Side-chain replacements in a nanobody against a phage head completion protein

The target was a phage head completion protein from Streptomycetaceae.

Target sequence: MPRHFTDFVEVYRAEIVADAYTKKRDWDDAVKVWAGSASVQPASTTEADSQERETTDIHITVFLPPTANVDSTDRLVVDGITYEVRSEPRIWRQGSLAHIYLRARRVRR

Starting nanobody, numbered sequentially rather than by an antibody scheme: QLQLVESGGGLVQAGGSMRLSCAASRNIDKYLMGWHRQAPGKQRELVAKILTTFIEYADSVKGRFTISRDNTKNTVYLQMNSLKVEDTAVYYCAALHVPSGKEYWGQGTQVTVSS

Structure prediction before any mutation:
């Protein structure tokens, strides 16, 4: 089956804000570092997904163009849903095609 | 903080049209903007939401309502056509800051549809 980039993905990056006691990312001032067409797939496609919906609902697999600007600390937004990158982005190859491949988990409230 | 102010509500006859506006106190580029409504005695429900080109509508309003945004004015609109009595509610503008997950709400504007 040919891959199609039918999804739209935005990539946000936040800087670390630190003081004497804490170090955390400042998502309030995060910047959009990339946006474009991508392939977003659920982590699971079985009927058992409804019984394990929490696991299925919180993970996605994403393929991006090789020129996309993404790193392992970024957040992705797909259809208004925010995910955090959970793997190092890697080049995935299939024949003459190359893509960035990553896994992401839905950000919980 | 983000402040949201709705306007444009009022009384309209069934079959009529009305346009709601939601003015934001700052740039809305990173926000999932939406309209919700609450009829008396009912739970608040999503009507429409928009982020960049992603748009979603409640089934009960598809084909009749249109959400749009003007980022130069930090404003989101809800065009309501073919209004029905069951559309009577307080309509609230909502904003979700997508990178952080923080939510903001307006005070609401009354829409009353008379037969």
């Amino acid at each position: 089956m040919p891959r199609h980039f039918t999804d739209f993905v935005e990539v946000y990056r936040a800087e670390i804000v630190a003081d004497a006691y804490t170090k955390k990312r400042d998502w309030d001032d995060a910047v959009k570092v990339w946006a474009g067409s991508a392939s977003v797939q659920p982590a699971s496609t079985t009927e058992a997904d409804s019984q394990e919906r929490e696991t299925t609902d919180i993970h996605i697999t994403v393929f991006l163009p090789p020129t996309a600007n993404v790193d392992s600390t970024d957040r992705l937004v797909v259809d208004g849903i925010t995910y955090e990158v959970r793997s190092e982005p890697r080049i995935w190859r299939q024949g003459s095609l190359a893509h960035i491949y990553l896994r992401a988990r839905r950000v919980r409230r | 903080q983000l402040q949201l102010v709705e306007s444009g509500g009022g009384l309209v006859q069934a079959g009529g049209s009305m346009r709601l506006s939601c003015a934001a106190s700052r740039n809305i580029d990173k926000y999932l903007m939406g309209w919700h409504r609450q009829a008396p005695g009912k739970q608040r429900e999503l009507v429409a939401k928009i982020l960049t080109t992603f748009i979603e509508y409640a089934d009960s309003v598809k084909g009749r309502f249109t959400i749009s945004r003007d980022n130069t004015k930090n404003t989101v609109y809800l065009q309501m056509n073919s209004l029905k009595v069951e559309d009577t509610a307080v309509y609230y503008c909502a904003a979700l800051h997508v990178p952080s997950g923080k939510e903001y709400w307006g005070q609401g504007t009354q829409v009353t549809v008379s037969s």

All structures and binding changes reported here were predicted by computation, not observed in experiments.

The first candidate, Leu51→Gly in the binder's CDR2, was set against the starting design, and its predicted binding was inferior. Leu51 had only grazed target residues Glu10, Val77 and Gly80, and with glycine the binder could not be placed reliably on the target. Even this loosely engaged side chain may have filled useful space or steadied the loop. The starting sequence remained the working design.

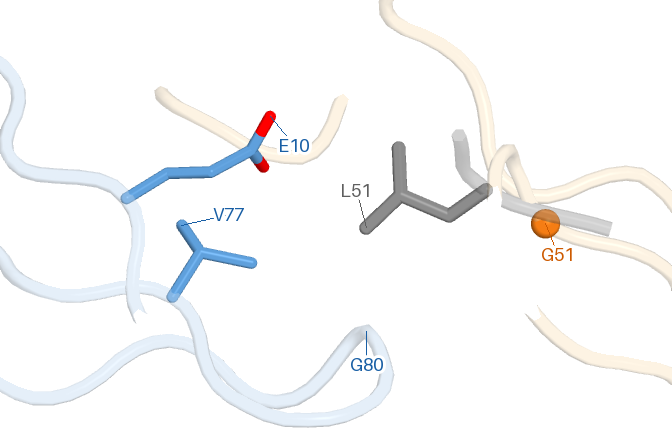
Leu51→Gly is shown with the old side chain in gray, the new residue in orange, and target residues Glu10, Val77 and Gly80 in blue. Dashes in these pictures mark polar contacts in a single prediction; only those that persist from model to model count as bonds in the text.

The Pro99→Leu candidate, altered in CDR3, was expected to bind less avidly than the working design. Pro99 had rested against the target's Tyr12 and Ala30 while its backbone hydrogen-bonded to Arg75. Leucine gave no dependable model of the complex, possibly because the proline ring was needed to hold the loop in shape.

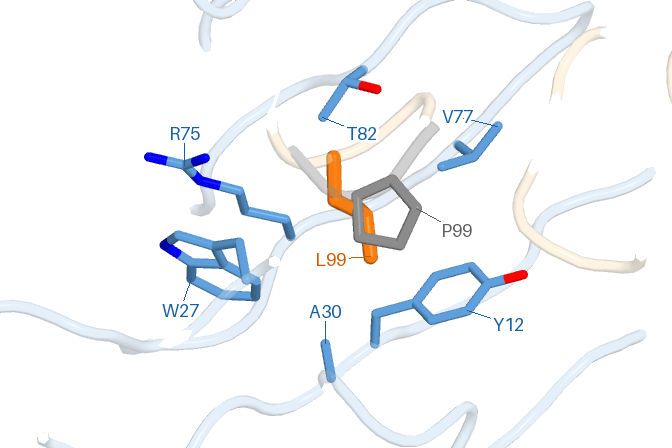
Pro99→Leu is shown with target residues Tyr12, Trp27, Ala30 and Arg75.

Phe54→Asn, in CDR2, appeared detrimental to predicted binding. The phenyl ring had lain against Asp79 in a target loop, whereas the asparagine candidate had no well-defined binding position. A small polar amide probably could not replace the broad packing surface of the ring.

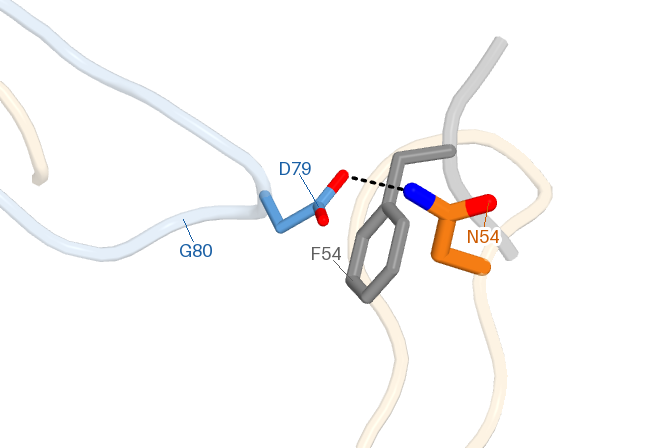
Phe54→Asn is shown with target residues Asp79 and Gly80.

Following Phe54→Gln, computed affinity decreased relative to the working design. Glutamine offered more reach than asparagine, but the binder's placement was again uncertain. This suggested that length alone could not reproduce the ring's contact with target Asp79.

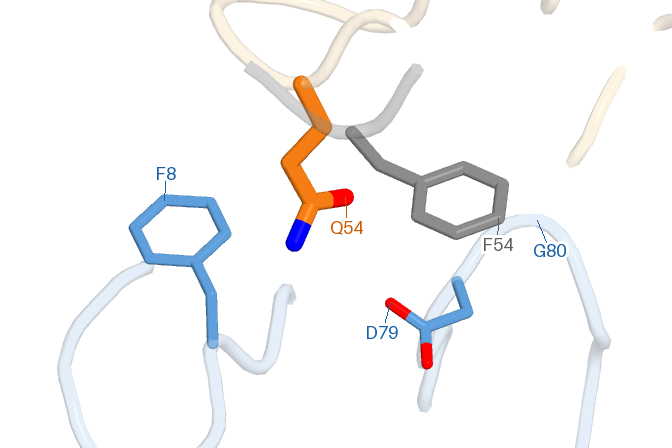
Phe54→Gln is shown with target residues Phe8, Asp79 and Gly80.

With Phe54→His introduced, modelled affinity fell. Histidine retained a flat ring at the position that had met target Asp79, yet no reliable complex emerged. Its ring was perhaps too small or too polar, and Phe54 was retained.

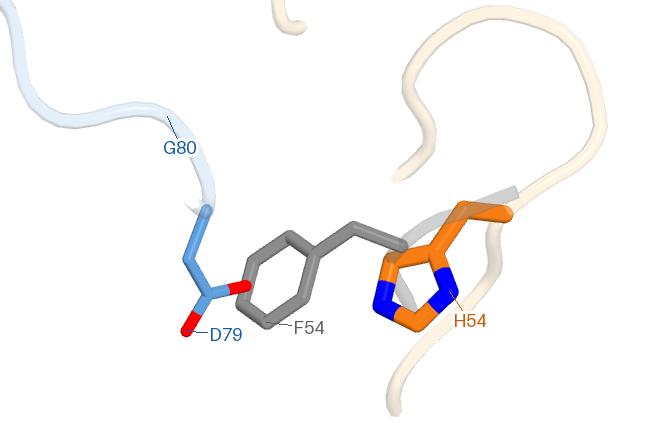
Phe54→His is shown with target residues Asp79 and Gly80.

The Pro99→Val candidate was compared with the working design, and its predicted binding was weaker. Valine, although nonpolar and close to proline in size, left the binding position unresolved. As with leucine, hydrophobicity seemed insufficient beside target Tyr12 and Ala30 without proline's shape and backbone restraint.

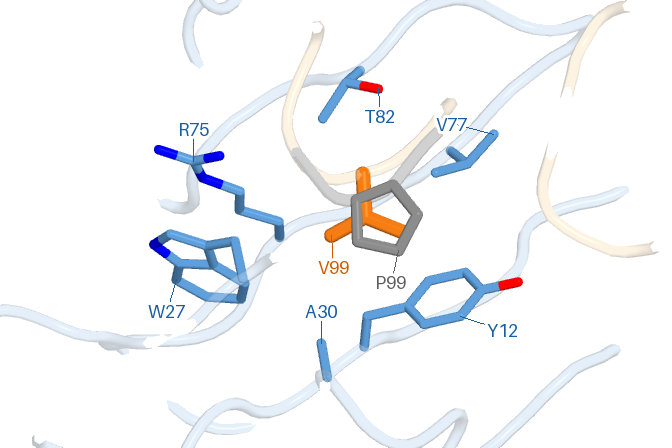
Pro99→Val is shown with target residues Tyr12, Trp27, Ala30 and Arg75.

The Leu96→Glu candidate, altered in CDR3, was expected to bind more avidly than the working design. Leu96 had merely brushed target Gly80, and Glu96 made no persistent target contact in this model. Elsewhere, binder Thr52 gained packing against target Phe8 and a hydrogen bond to Glu10. The contacts of position 96 itself did not explain the gain, which may have been indirect. The replacement was carried forward.

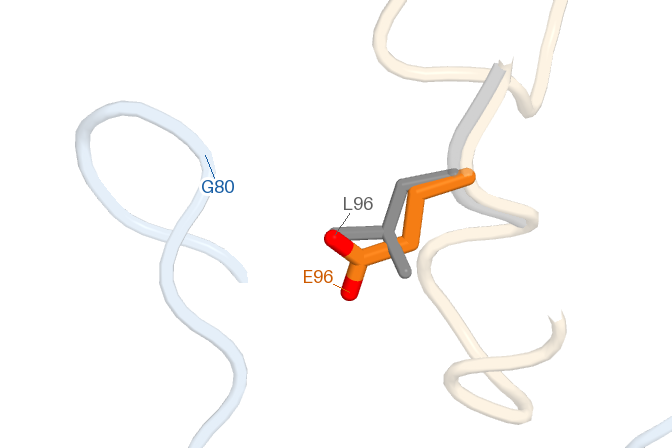
Leu96→Glu is shown with target residue Gly80.

Leu51→Tyr appeared beneficial to predicted binding. Where leucine had made only glancing contact, tyrosine packed against the target's strand residues Glu10 and Val77 and loop residue Gly80, and hydrogen-bonded to Glu10. Binder Thr52 lost its new contacts, and binder Val98 lost its packing on target Tyr12. A larger ring tipped with a hydroxyl apparently outweighed these losses, consistent with the poor result for glycine. Tyr51 joined Glu96 in the working design.

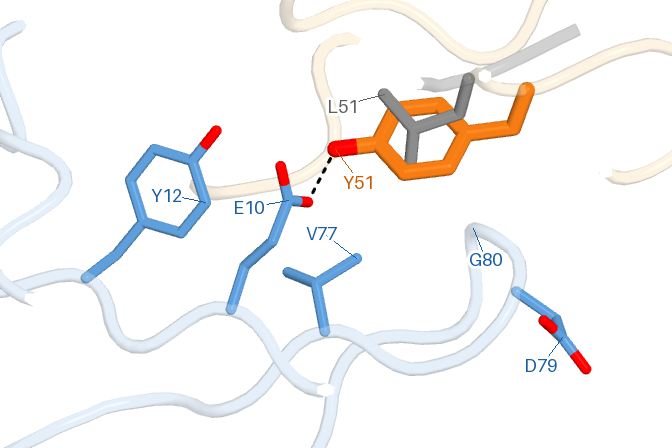
Leu51→Tyr is shown with target residues Glu10, Tyr12, Val77, Asp79 and Gly80.

Following Phe54→Tyr, computed affinity stayed near that of the working design. Tyrosine lay against target Asp79 as phenylalanine had, and its hydroxyl added no contact. Together with the amide and histidine results, this pointed to a preference for a six-membered aromatic ring. The replacement was not adopted.

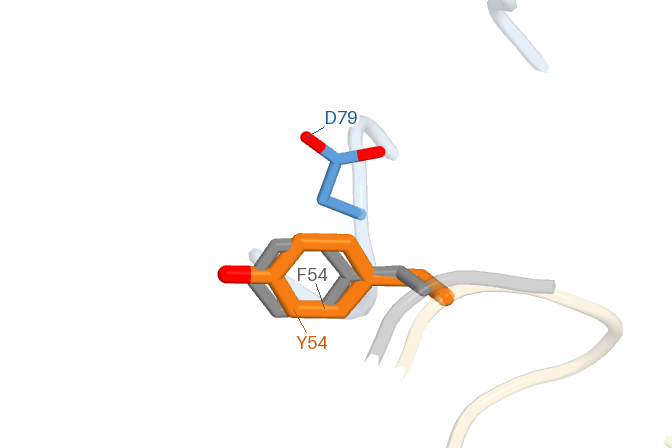
Phe54→Tyr is shown with target residue Asp79.

With Ser100→Met introduced in CDR3, modelled affinity fell sharply. Serine had sat against Trp27 in a target loop, and the methionine candidate could not be positioned with confidence. The long side chain may have been too bulky for a site that accommodated serine.

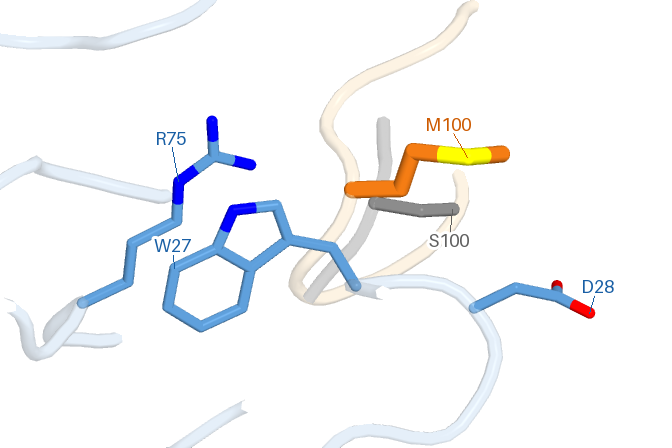
Ser100→Met is shown with target residues Trp27, Asp28 and Arg75.

The Gly101→Leu candidate, also altered in CDR3, was set against the working design, and its predicted binding was superior. Glycine had made no lasting contact, whereas leucine reached Val107 in a loop near the target's C terminus. Binder Val98 also regained its packing on target Tyr12. The added burial of nonpolar surface plausibly accounted for the gain, and Leu101 was kept alongside Tyr51 and Glu96.

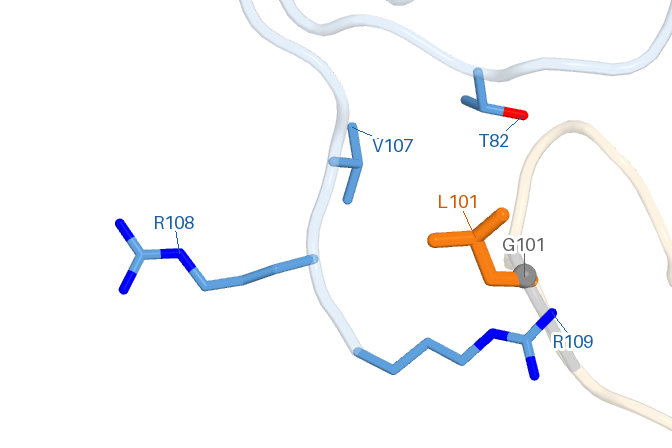
Gly101→Leu is shown with target residues Thr82, Val107, Arg108 and Arg109.

The Pro99→Met candidate was expected to bind far less avidly than the working design. Methionine preserved the contact with target Tyr12 and the backbone hydrogen bond to Arg75, and exchanged packing on Ala30 for packing on Trp27, Arg75 and Thr82. New hydrogen bonds linked binder Tyr51 to target Tyr12, and binder His97 and Ser100 to target Asp28. However, Tyr51 lost its packing on target Asp79, as did binder Val98 on target Tyr12 and Gly80. The added contacts apparently did not compensate for disturbed packing and the loss of proline's rigidity.

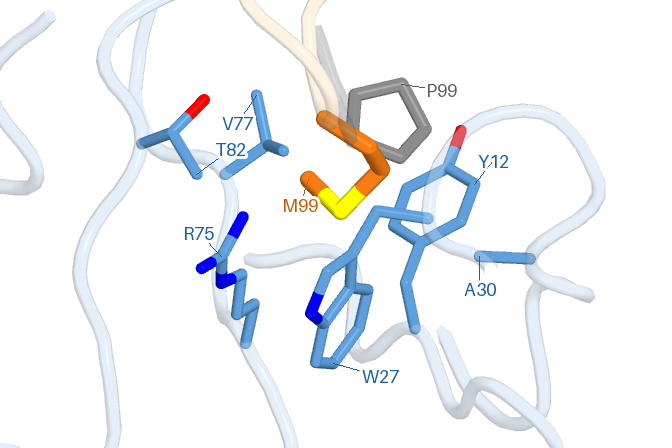
Pro99→Met is shown with target residues Tyr12, Trp27, Ala30, Arg75 and Thr82.

Phe54→Tyr, tested again with Leu101 present, appeared inconsequential for predicted binding. The ring still met target Asp79, although binder Val98 lost its contact with target Gly80. The two aromatic residues again seemed interchangeable, and the working design kept phenylalanine.

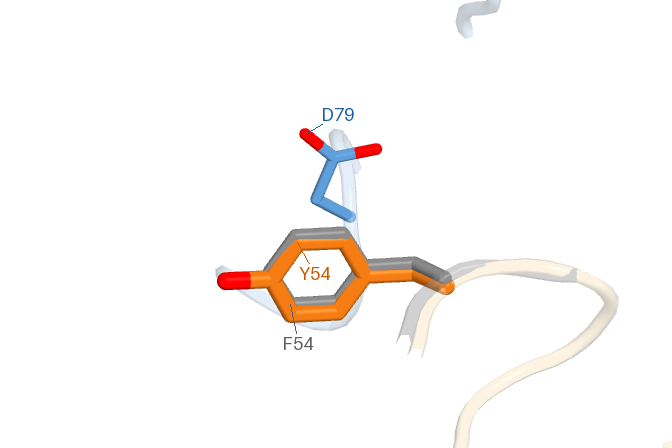
Phe54→Tyr is shown with Asp79 of the target.

Following His97→Lys in CDR3, computed affinity decreased relative to the working design. Histidine had packed against target Asp28, whereas lysine formed a salt bridge with that residue and a hydrogen bond to its backbone. Binder Pro99 and Ser100 gained packing on target Arg75 and Asp28, respectively. In exchange, Lys30 in CDR1 lost its packing on target Tyr12 and its hydrogen bond to the Ala30 backbone, and binder Val98 lost contact with target Gly80. These losses probably cost more than the new charge pair supplied.

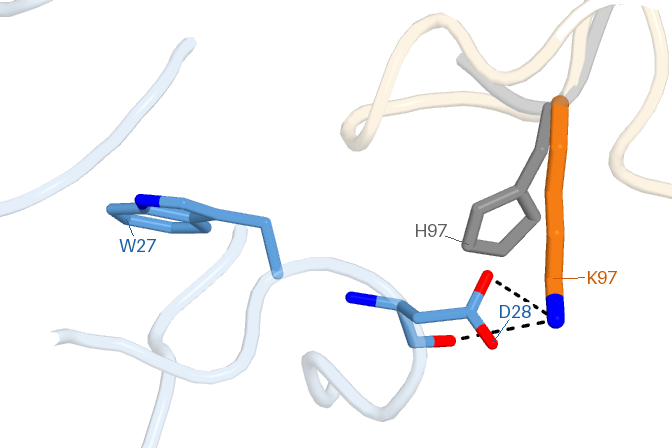
His97→Lys is shown with target residues Trp27 and Asp28.

With Pro99→Glu introduced, modelled affinity dropped steeply. No trustworthy arrangement of the complex was obtained, despite the positive charge of nearby target Arg75. Glutamate removed the backbone restraint, as the other replacements here had, and presumably also brought a charge to the largely nonpolar surface of target Tyr12 and Ala30.

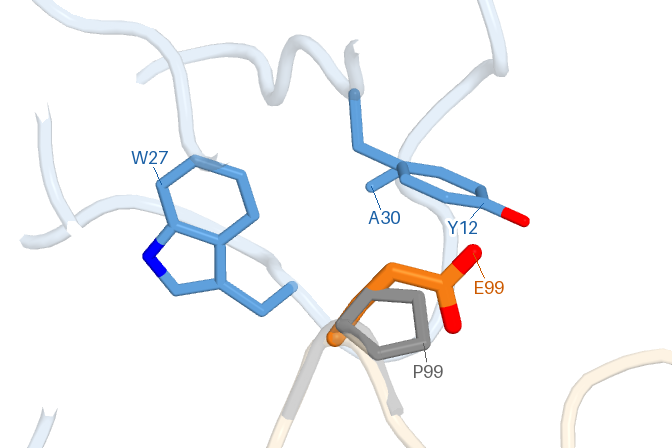
Pro99→Glu is shown with target residues Tyr12, Trp27 and Ala30.

The Leu32→Asp candidate, altered in CDR1, was compared with the working design, and its predicted binding was far inferior. Leu32 had packed against target Gly80 in the starting design but by now touched it only lightly, and aspartate left the binder's placement uncertain. So slight a contact did not explain so large a loss. Partial burial of a charge or repulsion from target Asp79 may have contributed.

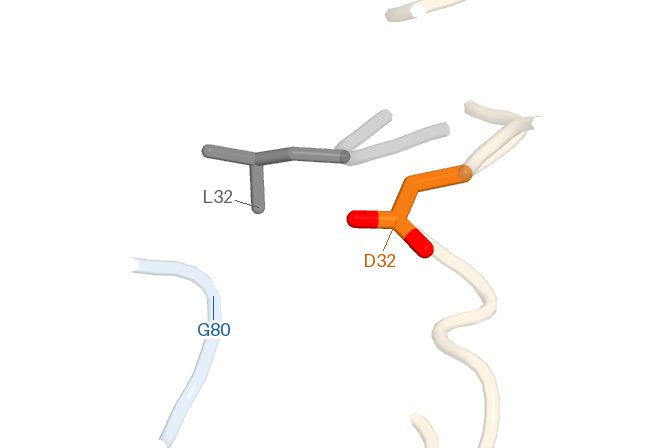
Leu32→Asp is shown with target residue Gly80.

The best design overall carried Leu51→Tyr + Leu96→Glu + Gly101→Leu and was predicted to bind far better than the starting nanobody.

Final sequence: QLQLVESGGGLVQAGGSMRLSCAASRNIDKYLMGWHRQAPGKQRELVAKIYTTFIEYADSVKGRFTISRDNTKNTVYLQMNSLKVEDTAVYYCAAEHVPSLKEYWGQGTQVTVSS

Its interface was modelled with confidence. In this model, binder Glu96 and Glu103 both formed salt bridges with target Arg109, suggesting a role for Glu96 that had not been evident when it was introduced.

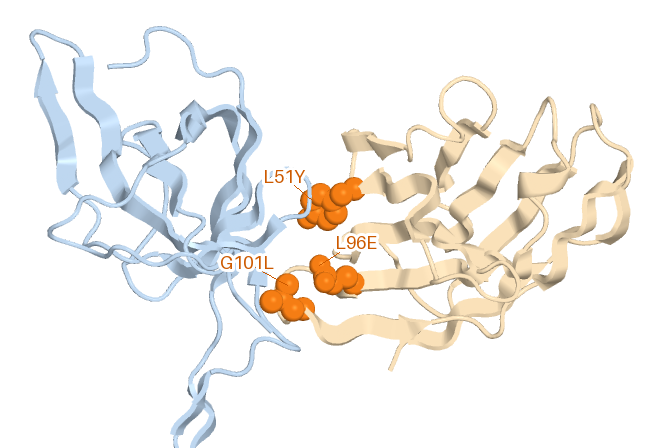
The whole final complex is shown with the target in pale blue, the binder in pale orange, and the side chains that differ from the start as orange spheres.

Taken together, the predictions favored a binder with aromatic residues in CDR2: tyrosine at 51 to cover target Val77, Asp79 and Gly80 and hydrogen-bond to Glu10, and phenylalanine or tyrosine at 54 against target Asp79. In CDR3 they favored an acidic residue at 96 near target Arg109, proline at 99 against target Tyr12 and Ala30, a small residue such as serine at 100 beside target Trp27, and a nonpolar leucine at 101 against target Val107. The interface also rested on binder Lys30 at target Tyr12 and Ala30, binder His97 and Lys102 at target Asp28, and binder Val98, which packed on target Tyr12, Val77 and Gly80 and hydrogen-bonded through its backbone to Thr82. The predictions disfavored glycine at 51, amides or histidine at 54, every tested substitute for Pro99, methionine at 100 and aspartate at 32. They also weighed against lysine at 97, whose new salt bridge came with the loss of the Lys30 contacts.